The target is a PepSY domain-containing protein from Hymenobacter, possibly a single domain of it.

Target sequence: MSSIPSRQPASTAAAASTEAQARAAVVRFVMQQPNAALYQLDSARVLEVDDHWQILVPRTDWAGRMPNKAAFDVDKQTGAVSPLAVK

Starting nanobody (both chains are numbered sequentially): QVQLVESGGGLVQAGGSLRLSCTASGRTDDDLVIAWFRQAPGKERDRVSAIIWIIGRTWYHDSVKGRFTISRDNAKNTVYLQMNSLKPEDTAVYYCAAKEWGGSSSDSAFDYWGQGTQVTVSS

The two are predicted to dock like this:
């Protein structure tokens, strides 16, 4: 006897179709990091790029350098957050 | 507070190449989006290519994909547009433009503009 259960959606991050949802996804991602306190999440800047968000978050330990912000990609449909290399 | 100066325009035969330069001065934070636009006589201004400075992500209009390459040199605060395999329909005034991080990267609301450089492609 076989059944085809629905795929469990709990492993999928919530969609991030709005800027507010994208910010929330990055907050959740950063709060899992051991250095979360270094991220100035209230100062994040959001850019919409096609079906993704690109989010910059200043780091307190990077003051006075260039670049001085961490970058994250957020997929609008899945809410998946990926760190980006900054140059 | 950001000033942009284009250079590298000129006259070239079809099939030829040109490299445009856009040098930024003033406030040059790492959170700018830089784009090249072009406008031919009697036509609307079109975005040709863009680069998101801090991460180096690029975008190209379909009509130039594979022929044009946008790049940057952080040491010179300069963005380049390498234009290969030029066609007469690429003839236009090319403008460098910049916007701060915010809104949409496809947004036509750029805050800072250069004066433009003429590119003419002859048959």
């Amino acid at each position: 006897m076989s059944s085809i259960p629905s795929r469990q959606p709990a492993s999928t991050a919530a969609a991030a179709s709005t800027e507010a949802q994208a910010r929330a996804a990055v907050v959740r991602f950063v709060m899992q990091q051991p250095n979360a306190a270094l991220y100035q999440l209230d100062s994040a800047r959001v850019l919409e790029v096609d079906d993704h968000w690109q989010i910059l978050v200043p780091r307190t330990d990077w003051a006075g350098r260039m670049p001085n912000k961490a970058a994250f990609d957020v997929d609008k449909q899945t809410g998946a957050v990926s760190p980006l290399a900054v140059k | 507070q950001v000033q942009l100066v284009e250079s590298g325009g000129g006259l070239v035969q079809a099939g030829g190449s040109l490299r445009l330069s856009c040098t930024a001065s003033g406030r040059t934070d790492d959170d700018l989006v830089i784009a090249w636009f072009r406008q031919a006589p009697g036509k609307e201004r079109d975005r040709v290519s863009a680069i998101i400075w801090i991460i180096g992500r690029t975008w190209y209009h379909d009509s130039v994909k594979g022929r044009f390459t946008i790049s940057r040199d952080n040491a010179k605060n300069t963005v380049y547009l390498q234009m290969n395999s030029l066609k007469p329909e690429d003839t236009a005034v090319y403008y460098c433009a910049a916007k701060e991080w915010g809104g949409s990267s496809s947004d036509s609301a750029f805050d800072y503009w250069g004066q433009g450089t003429q590119v003419t492609v002859s048959s």

All structures here were computed rather than measured, so every effect on binding should be read as a prediction.

The first variant changed the nanobody's I to F at position 55, in CDR2, and was disfavored by the calculation. I55 had packed against the target's Q54 and L84. With F, the complex could not be modeled reliably, perhaps because the ring needed more room than the site offered.

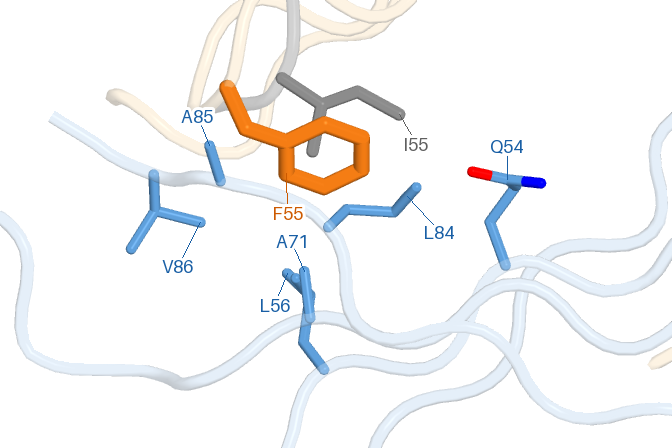
I to F at position 55 beside target Q54, L56 and L84, with the old side chain gray, the new one orange and target residues blue. Throughout, dashed lines are the polar contacts of just the one model drawn; the text counts only contacts that most of the models share.

G to P at position 102, in CDR3, also ranked worse than the parent, still the starting design. G102 had only grazed the target's V46 and L47, yet the variant had no dependable binding geometry. Proline restricts the backbone and lacks an amide hydrogen, which may suit a loop lying along a target strand poorly.

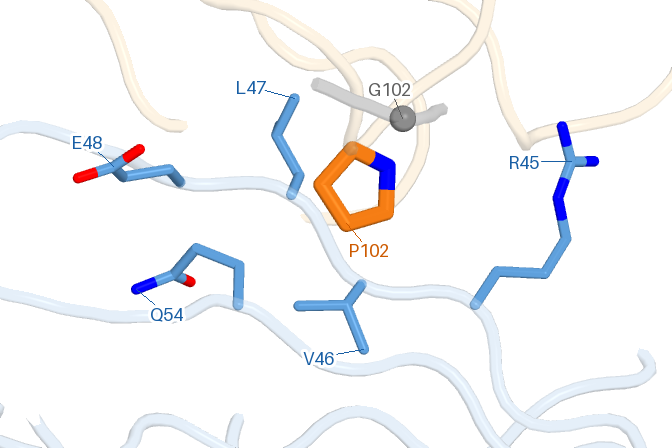
G to P at position 102, overlaid on the parent's pose, near target V46 and L47.

Pairing I to A at position 54 with G to N at position 103 had a negative predicted effect. The binder's I54 had packed against target L56, P67 and V86, and G103 had formed a backbone hydrogen bond with target E48. Alanine would cover less of that nonpolar patch, but the variant's placement was uncertain and either mutation could have been responsible.

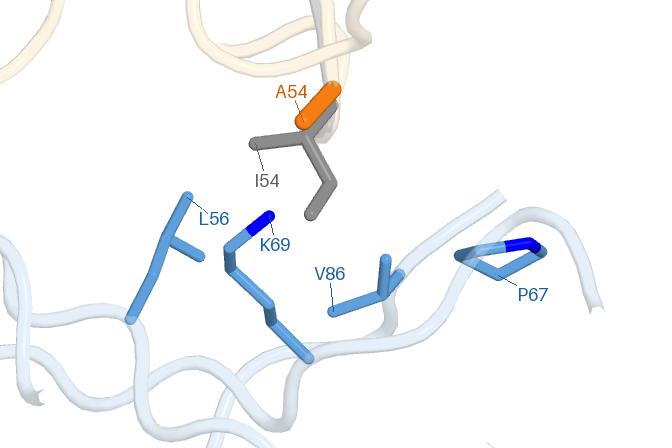
I to A at position 54, with target L56, P67, K69 and V86.

D to V at position 30, in CDR1, was predicted to be damaging. On the target, D30 had touched M66, hydrogen-bonded to the N68 backbone and formed a salt bridge with K69. Valine's side chain can make neither polar interaction, which probably explains why no convincing complex emerged.

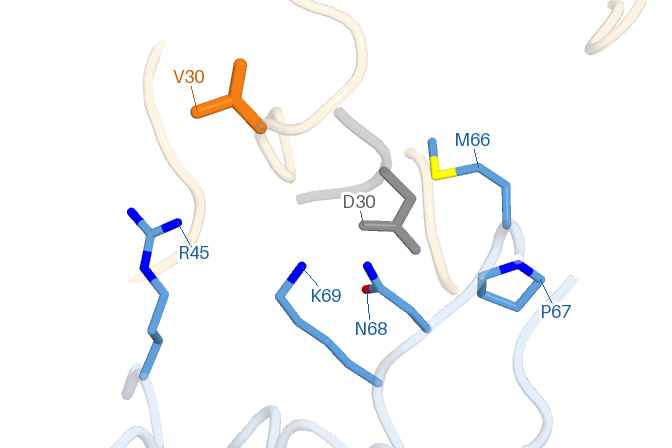
D to V at position 30, overlaid on the parent's pose, near target M66, N68 and K69.

I to F at position 55, now with S to K at position 105, again ranked worse. S105 had packed against the target's L47 and V49 and hydrogen-bonded to its E48 backbone. The model could not settle on a pose, and since F55 had been disfavored alone, little could be learned about the lysine.

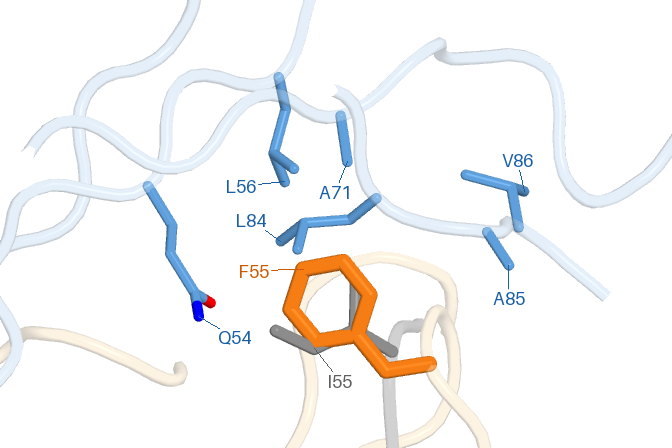
I to F at position 55, with target Q54, L56 and L84.

A variant with D to Q at position 31, I to V at position 52 and G to S at position 102 was less likely to bind, by the model. D31 had paired with target R45, and I52 had rested on target L47. Removing a charge and shortening a nonpolar side chain could each have hurt, but there was no trustworthy structure to check.

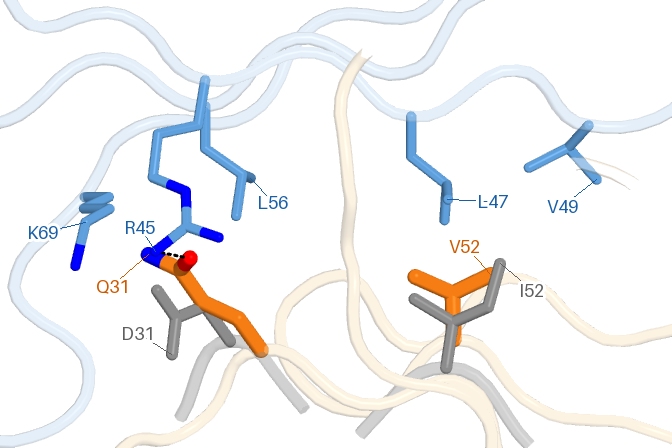
D to Q at position 31 and I to V at position 52, near target R45 and L47.

T to R at position 28, W to F at position 101 and S to T at position 104 together ranked far better, and this variant became the parent. F101 kept tryptophan's packing against target R45, V46, L47, Q54 and L56 and also reached target I55, although the hydrogen bonds at this position disappeared. The site therefore seemed to need an aromatic surface more than those bonds. R28 and T104 touched the target only lightly, and no mutation could be credited individually.

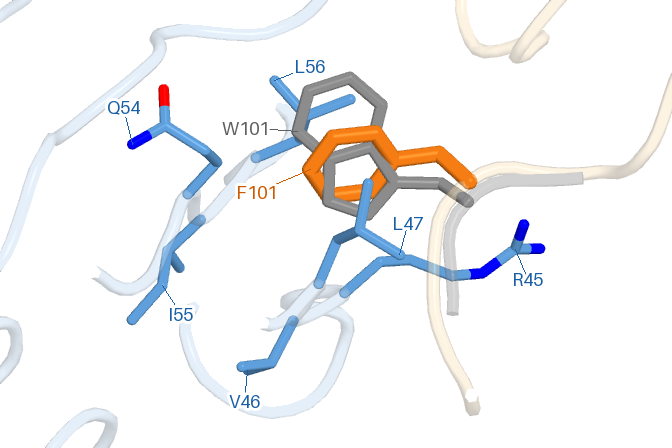
W to F at position 101, among target R45, V46, L47, Q54, I55 and L56.

F to L at position 101, G to L at position 102 and T to P at position 104 were strongly disfavored as a set. The variant could not be placed with confidence. It had given up the broadly packed ring while adding bulk and rigidity to the same loop, any of which might have unseated CDR3.

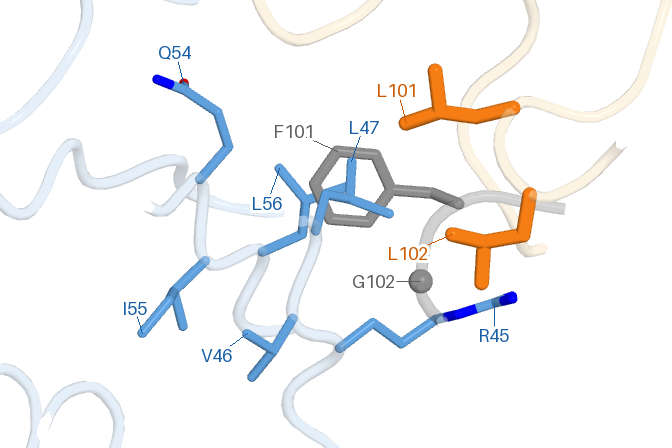
F to L at position 101 and G to L at position 102, near target R45, V46, L47 and L56.

Combining E to H at position 100 with S to Y at position 106 was predicted to be advantageous, and both were carried forward. H100 lost the glutamate's salt bridge with target R45, but Y106 packed against and hydrogen-bonded to target D50, where serine had made no stable contact. Meanwhile, the binder's D29 formed salt bridges with target R45 and K69, possibly compensating for the lost acid.

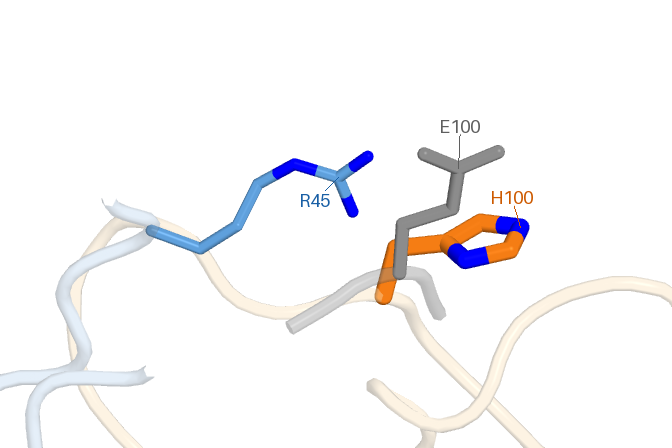
E to H at position 100, beside target R45.

D to L at position 107 was favored by the calculation and joined the parent. Neither residue held a steady contact with the target, so the effect was presumably indirect. Among other shifts, the binder's R57 switched its salt bridge from target D73 to D50, and its V33 packed against target L47.

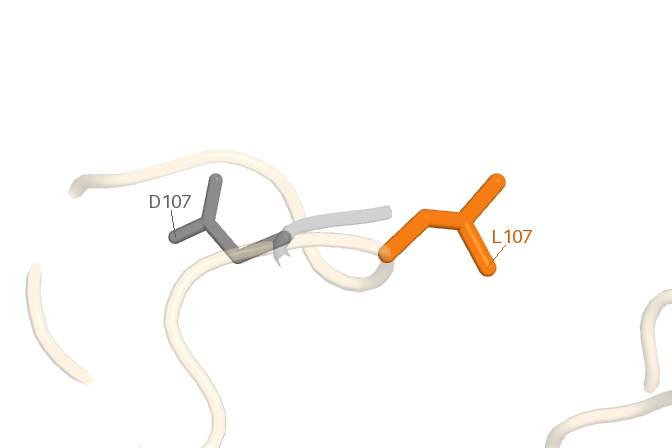
D to L at position 107, with no target residue close enough to draw.

The predicted effect was strongly negative for D to L at position 31, G to W at position 102, G to K at position 103 and Y to N at position 106. In the parent, D31 had paired with target R45, both glycines had made backbone hydrogen bonds with target V46, and Y106 had spread over target L47, V49 and D50. With all of these altered and no reliable complex, the cause could not be assigned.

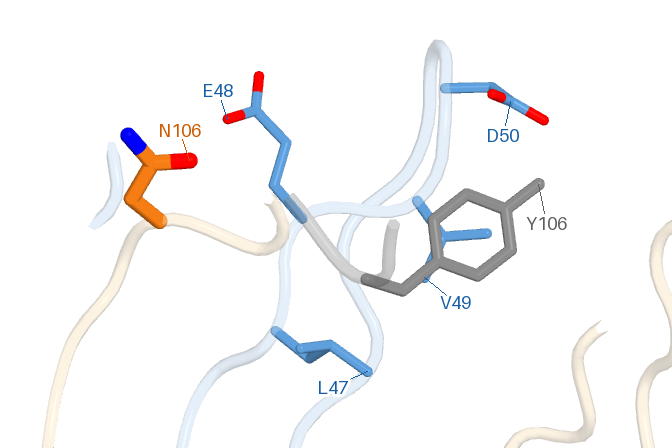
Y to N at position 106, overlaid on the parent's pose, near target L47, E48, V49 and D50.

G to S at position 103 with Y to S at position 106 ranked far worse. S106 merely brushed the target's L47 and E48, losing the tyrosine's packing and hydrogen bonds. Positions 102 and 103 also lost their backbone bonds to target V46. The tyrosine may have been holding the loop against the strand, though it was not tested alone.

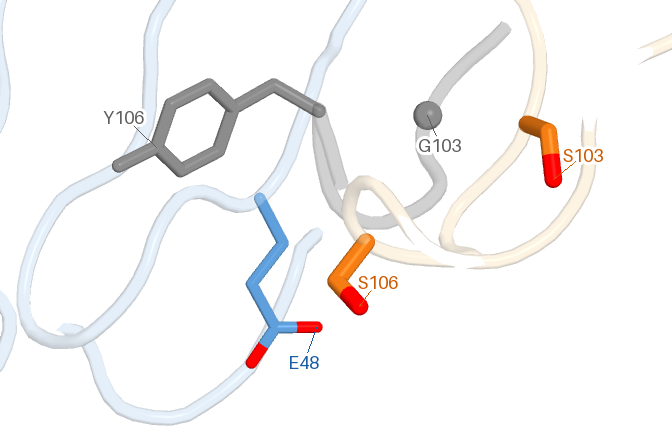
Y to S at position 106 and G to S at position 103 near target E48, with the parent overlaid on the new pose.

D to N at position 29 made the design less likely to bind, by the model. The salt bridge with target K69 gave way to a faint contact with target M66, and CDR3's backbone bonds rearranged. Because the two residues are similar in size, the missing charge was the likeliest cause.

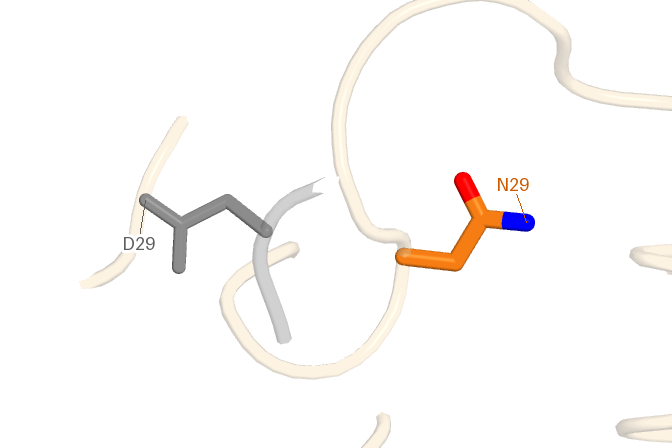
D to N at position 29, with the parent overlaid on the new pose and no target residue close enough to draw.

G to R at position 102 was predicted to be highly damaging. Glycine's backbone bond to target V46 was lost, the arginine sat near the likewise positive target R45, and the binder's V33 and I52 lost their packing on target L47. Charge repulsion and bulk probably both contributed.

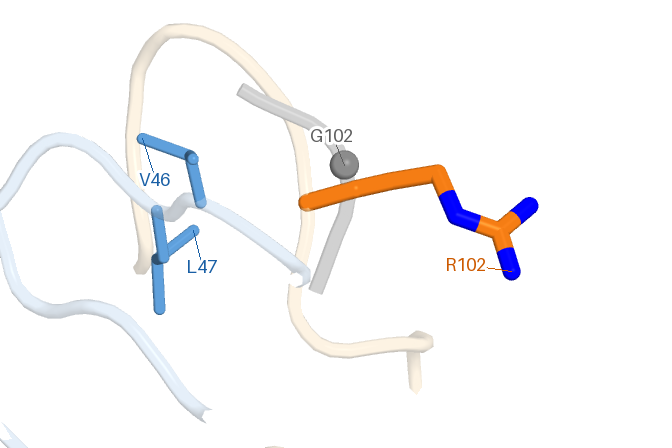
G to R at position 102, beside target V46 and L47.

The calculation strongly disfavored R to Q at position 27, D to K at position 31 and I to V at position 54. R27 had packed against target M66, and the valine offered less surface to the patch around target L56. K31 reversed the charge facing target R45, a plausible problem, though the pose was too uncertain to confirm it.

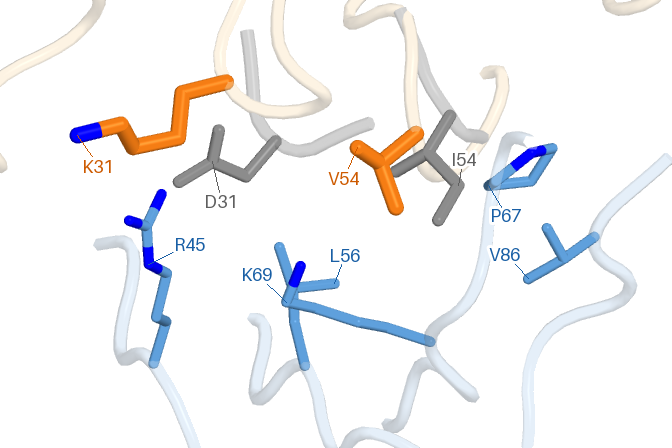
I to V at position 54 and D to K at position 31, near target R45, L56, P67 and V86.

I to T at position 54, R to K at position 57, F to G at position 101 and S to Q at position 105 ranked far worse. No credible complex was obtained. Lysine kept the charge that had paired with target D50, and S105 had by then been only lightly engaged. The loss of nonpolar packing at binder positions 54 and 101 therefore seemed the likelier explanation.

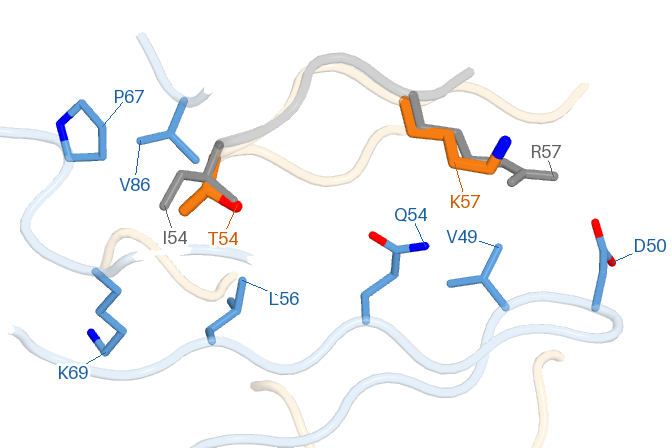
I to T at position 54 and R to K at position 57, near target V49, D50, L56 and V86.

I to V at position 34, I to T at position 55, G to A at position 102 and G to S at position 103 had a positive predicted effect, giving a new parent. T55 kept the packing on target L84 and added packing and a hydrogen bond with target Q54. A102 and S103 preserved the backbone bonds to target V46, and S103 also hydrogen-bonded to target E19, while V34 made no steady contact. S103 had previously been disfavored alongside S106, which suggested that the loss of tyrosine had been the larger problem there.

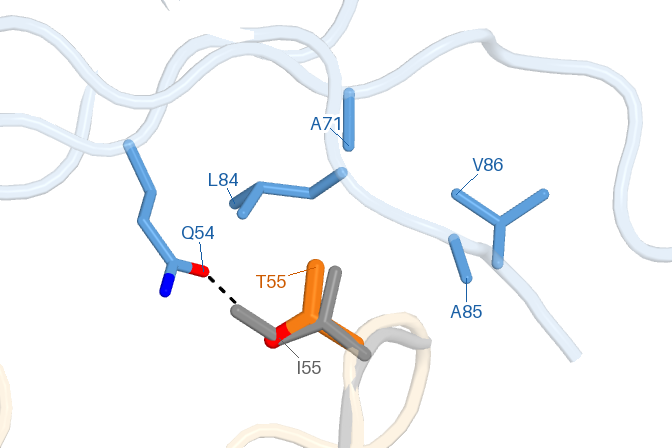
I to T at position 55, with target Q54, A71, L84, A85 and V86.

R to N at position 27, I to M at position 54 and A to G at position 102 were disfavored together. N27 lost the contact with target M66. M54 kept most of the isoleucine's contacts but not target P67, and G102 retained the backbone bond to target V46. The binder's D30 also loosened its hold on target K69, so several small losses may have added up.

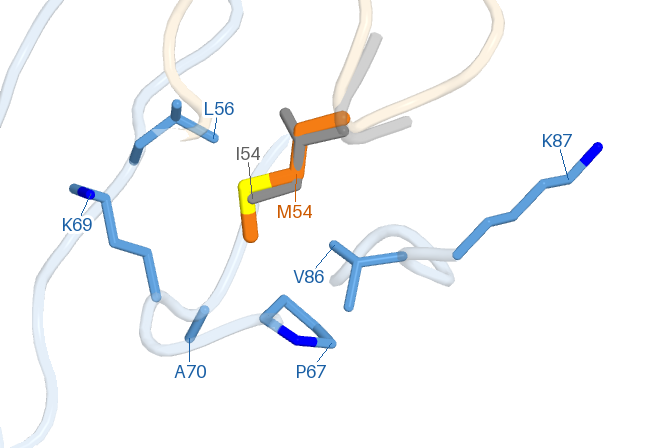
I to M at position 54, with target L56, P67, K69 and V86.

K to F at position 99 left the design much less likely to bind, by the model. The ring packed against target L47, which lysine had only skimmed, while the binder's T55 and S103 lost packing on target Q54 and E19, respectively. These modest changes did not account well for so large a drop.

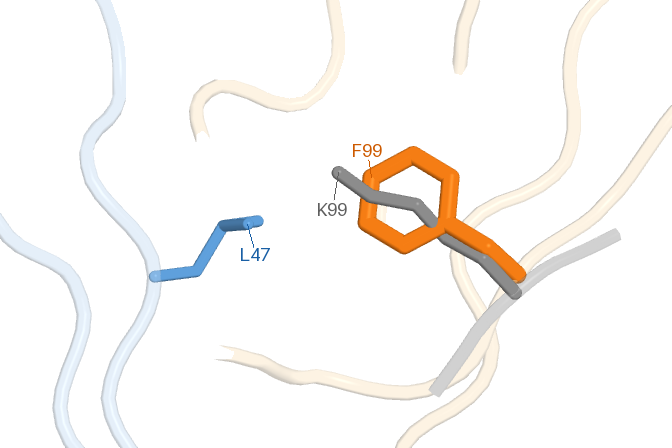
K to F at position 99, beside target L47.

The best design was the variant that introduced V34, T55, A102 and S103, and it also carried R28, H100, F101, T104, Y106 and L107. It ranked far better than the start, with a confidently modeled interface.

Final sequence: QVQLVESGGGLVQAGGSLRLSCTASGRRDDDLVVAWFRQAPGKERDRVSAIIWITGRTWYHDSVKGRFTISRDNAKNTVYLQMNSLKPEDTAVYYCAAKHFASTSYLSAFDYWGQGTQVTVSS

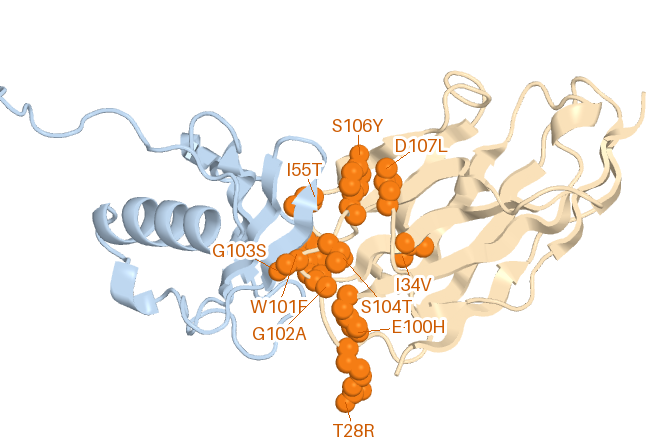
The final complex, with the target pale blue, the binder pale orange and side chains that differ from the start as orange spheres.

Overall, the predictions favored a binder whose CDR3 ran along the target's V46 to E48 strand, making backbone hydrogen bonds from positions 102 to 106. An aromatic ring at binder position 101 covered target R45, V46, L47, Q54 and L56, and a tyrosine at 106 covered target L47, V49 and D50. Small residues suited binder positions 102 and 103, with serine reaching target E19. In CDR2, the favored designs kept isoleucine at 54 against target L56, P67 and V86, threonine or isoleucine at 55 beside target L84, and arginine at 57 near a target aspartate. In CDR1, aspartates at 29, 30 and 31 complemented the target's R45 and K69.

The clearest things to avoid, each disfavored on its own, were losing the acid at binder position 29 or 30, phenylalanine at 55 or 99, and proline or arginine at 102. Variants that replaced the binder's D31 or I54, or removed the ring at 101 or 106, also ranked worse, but always with other mutations present.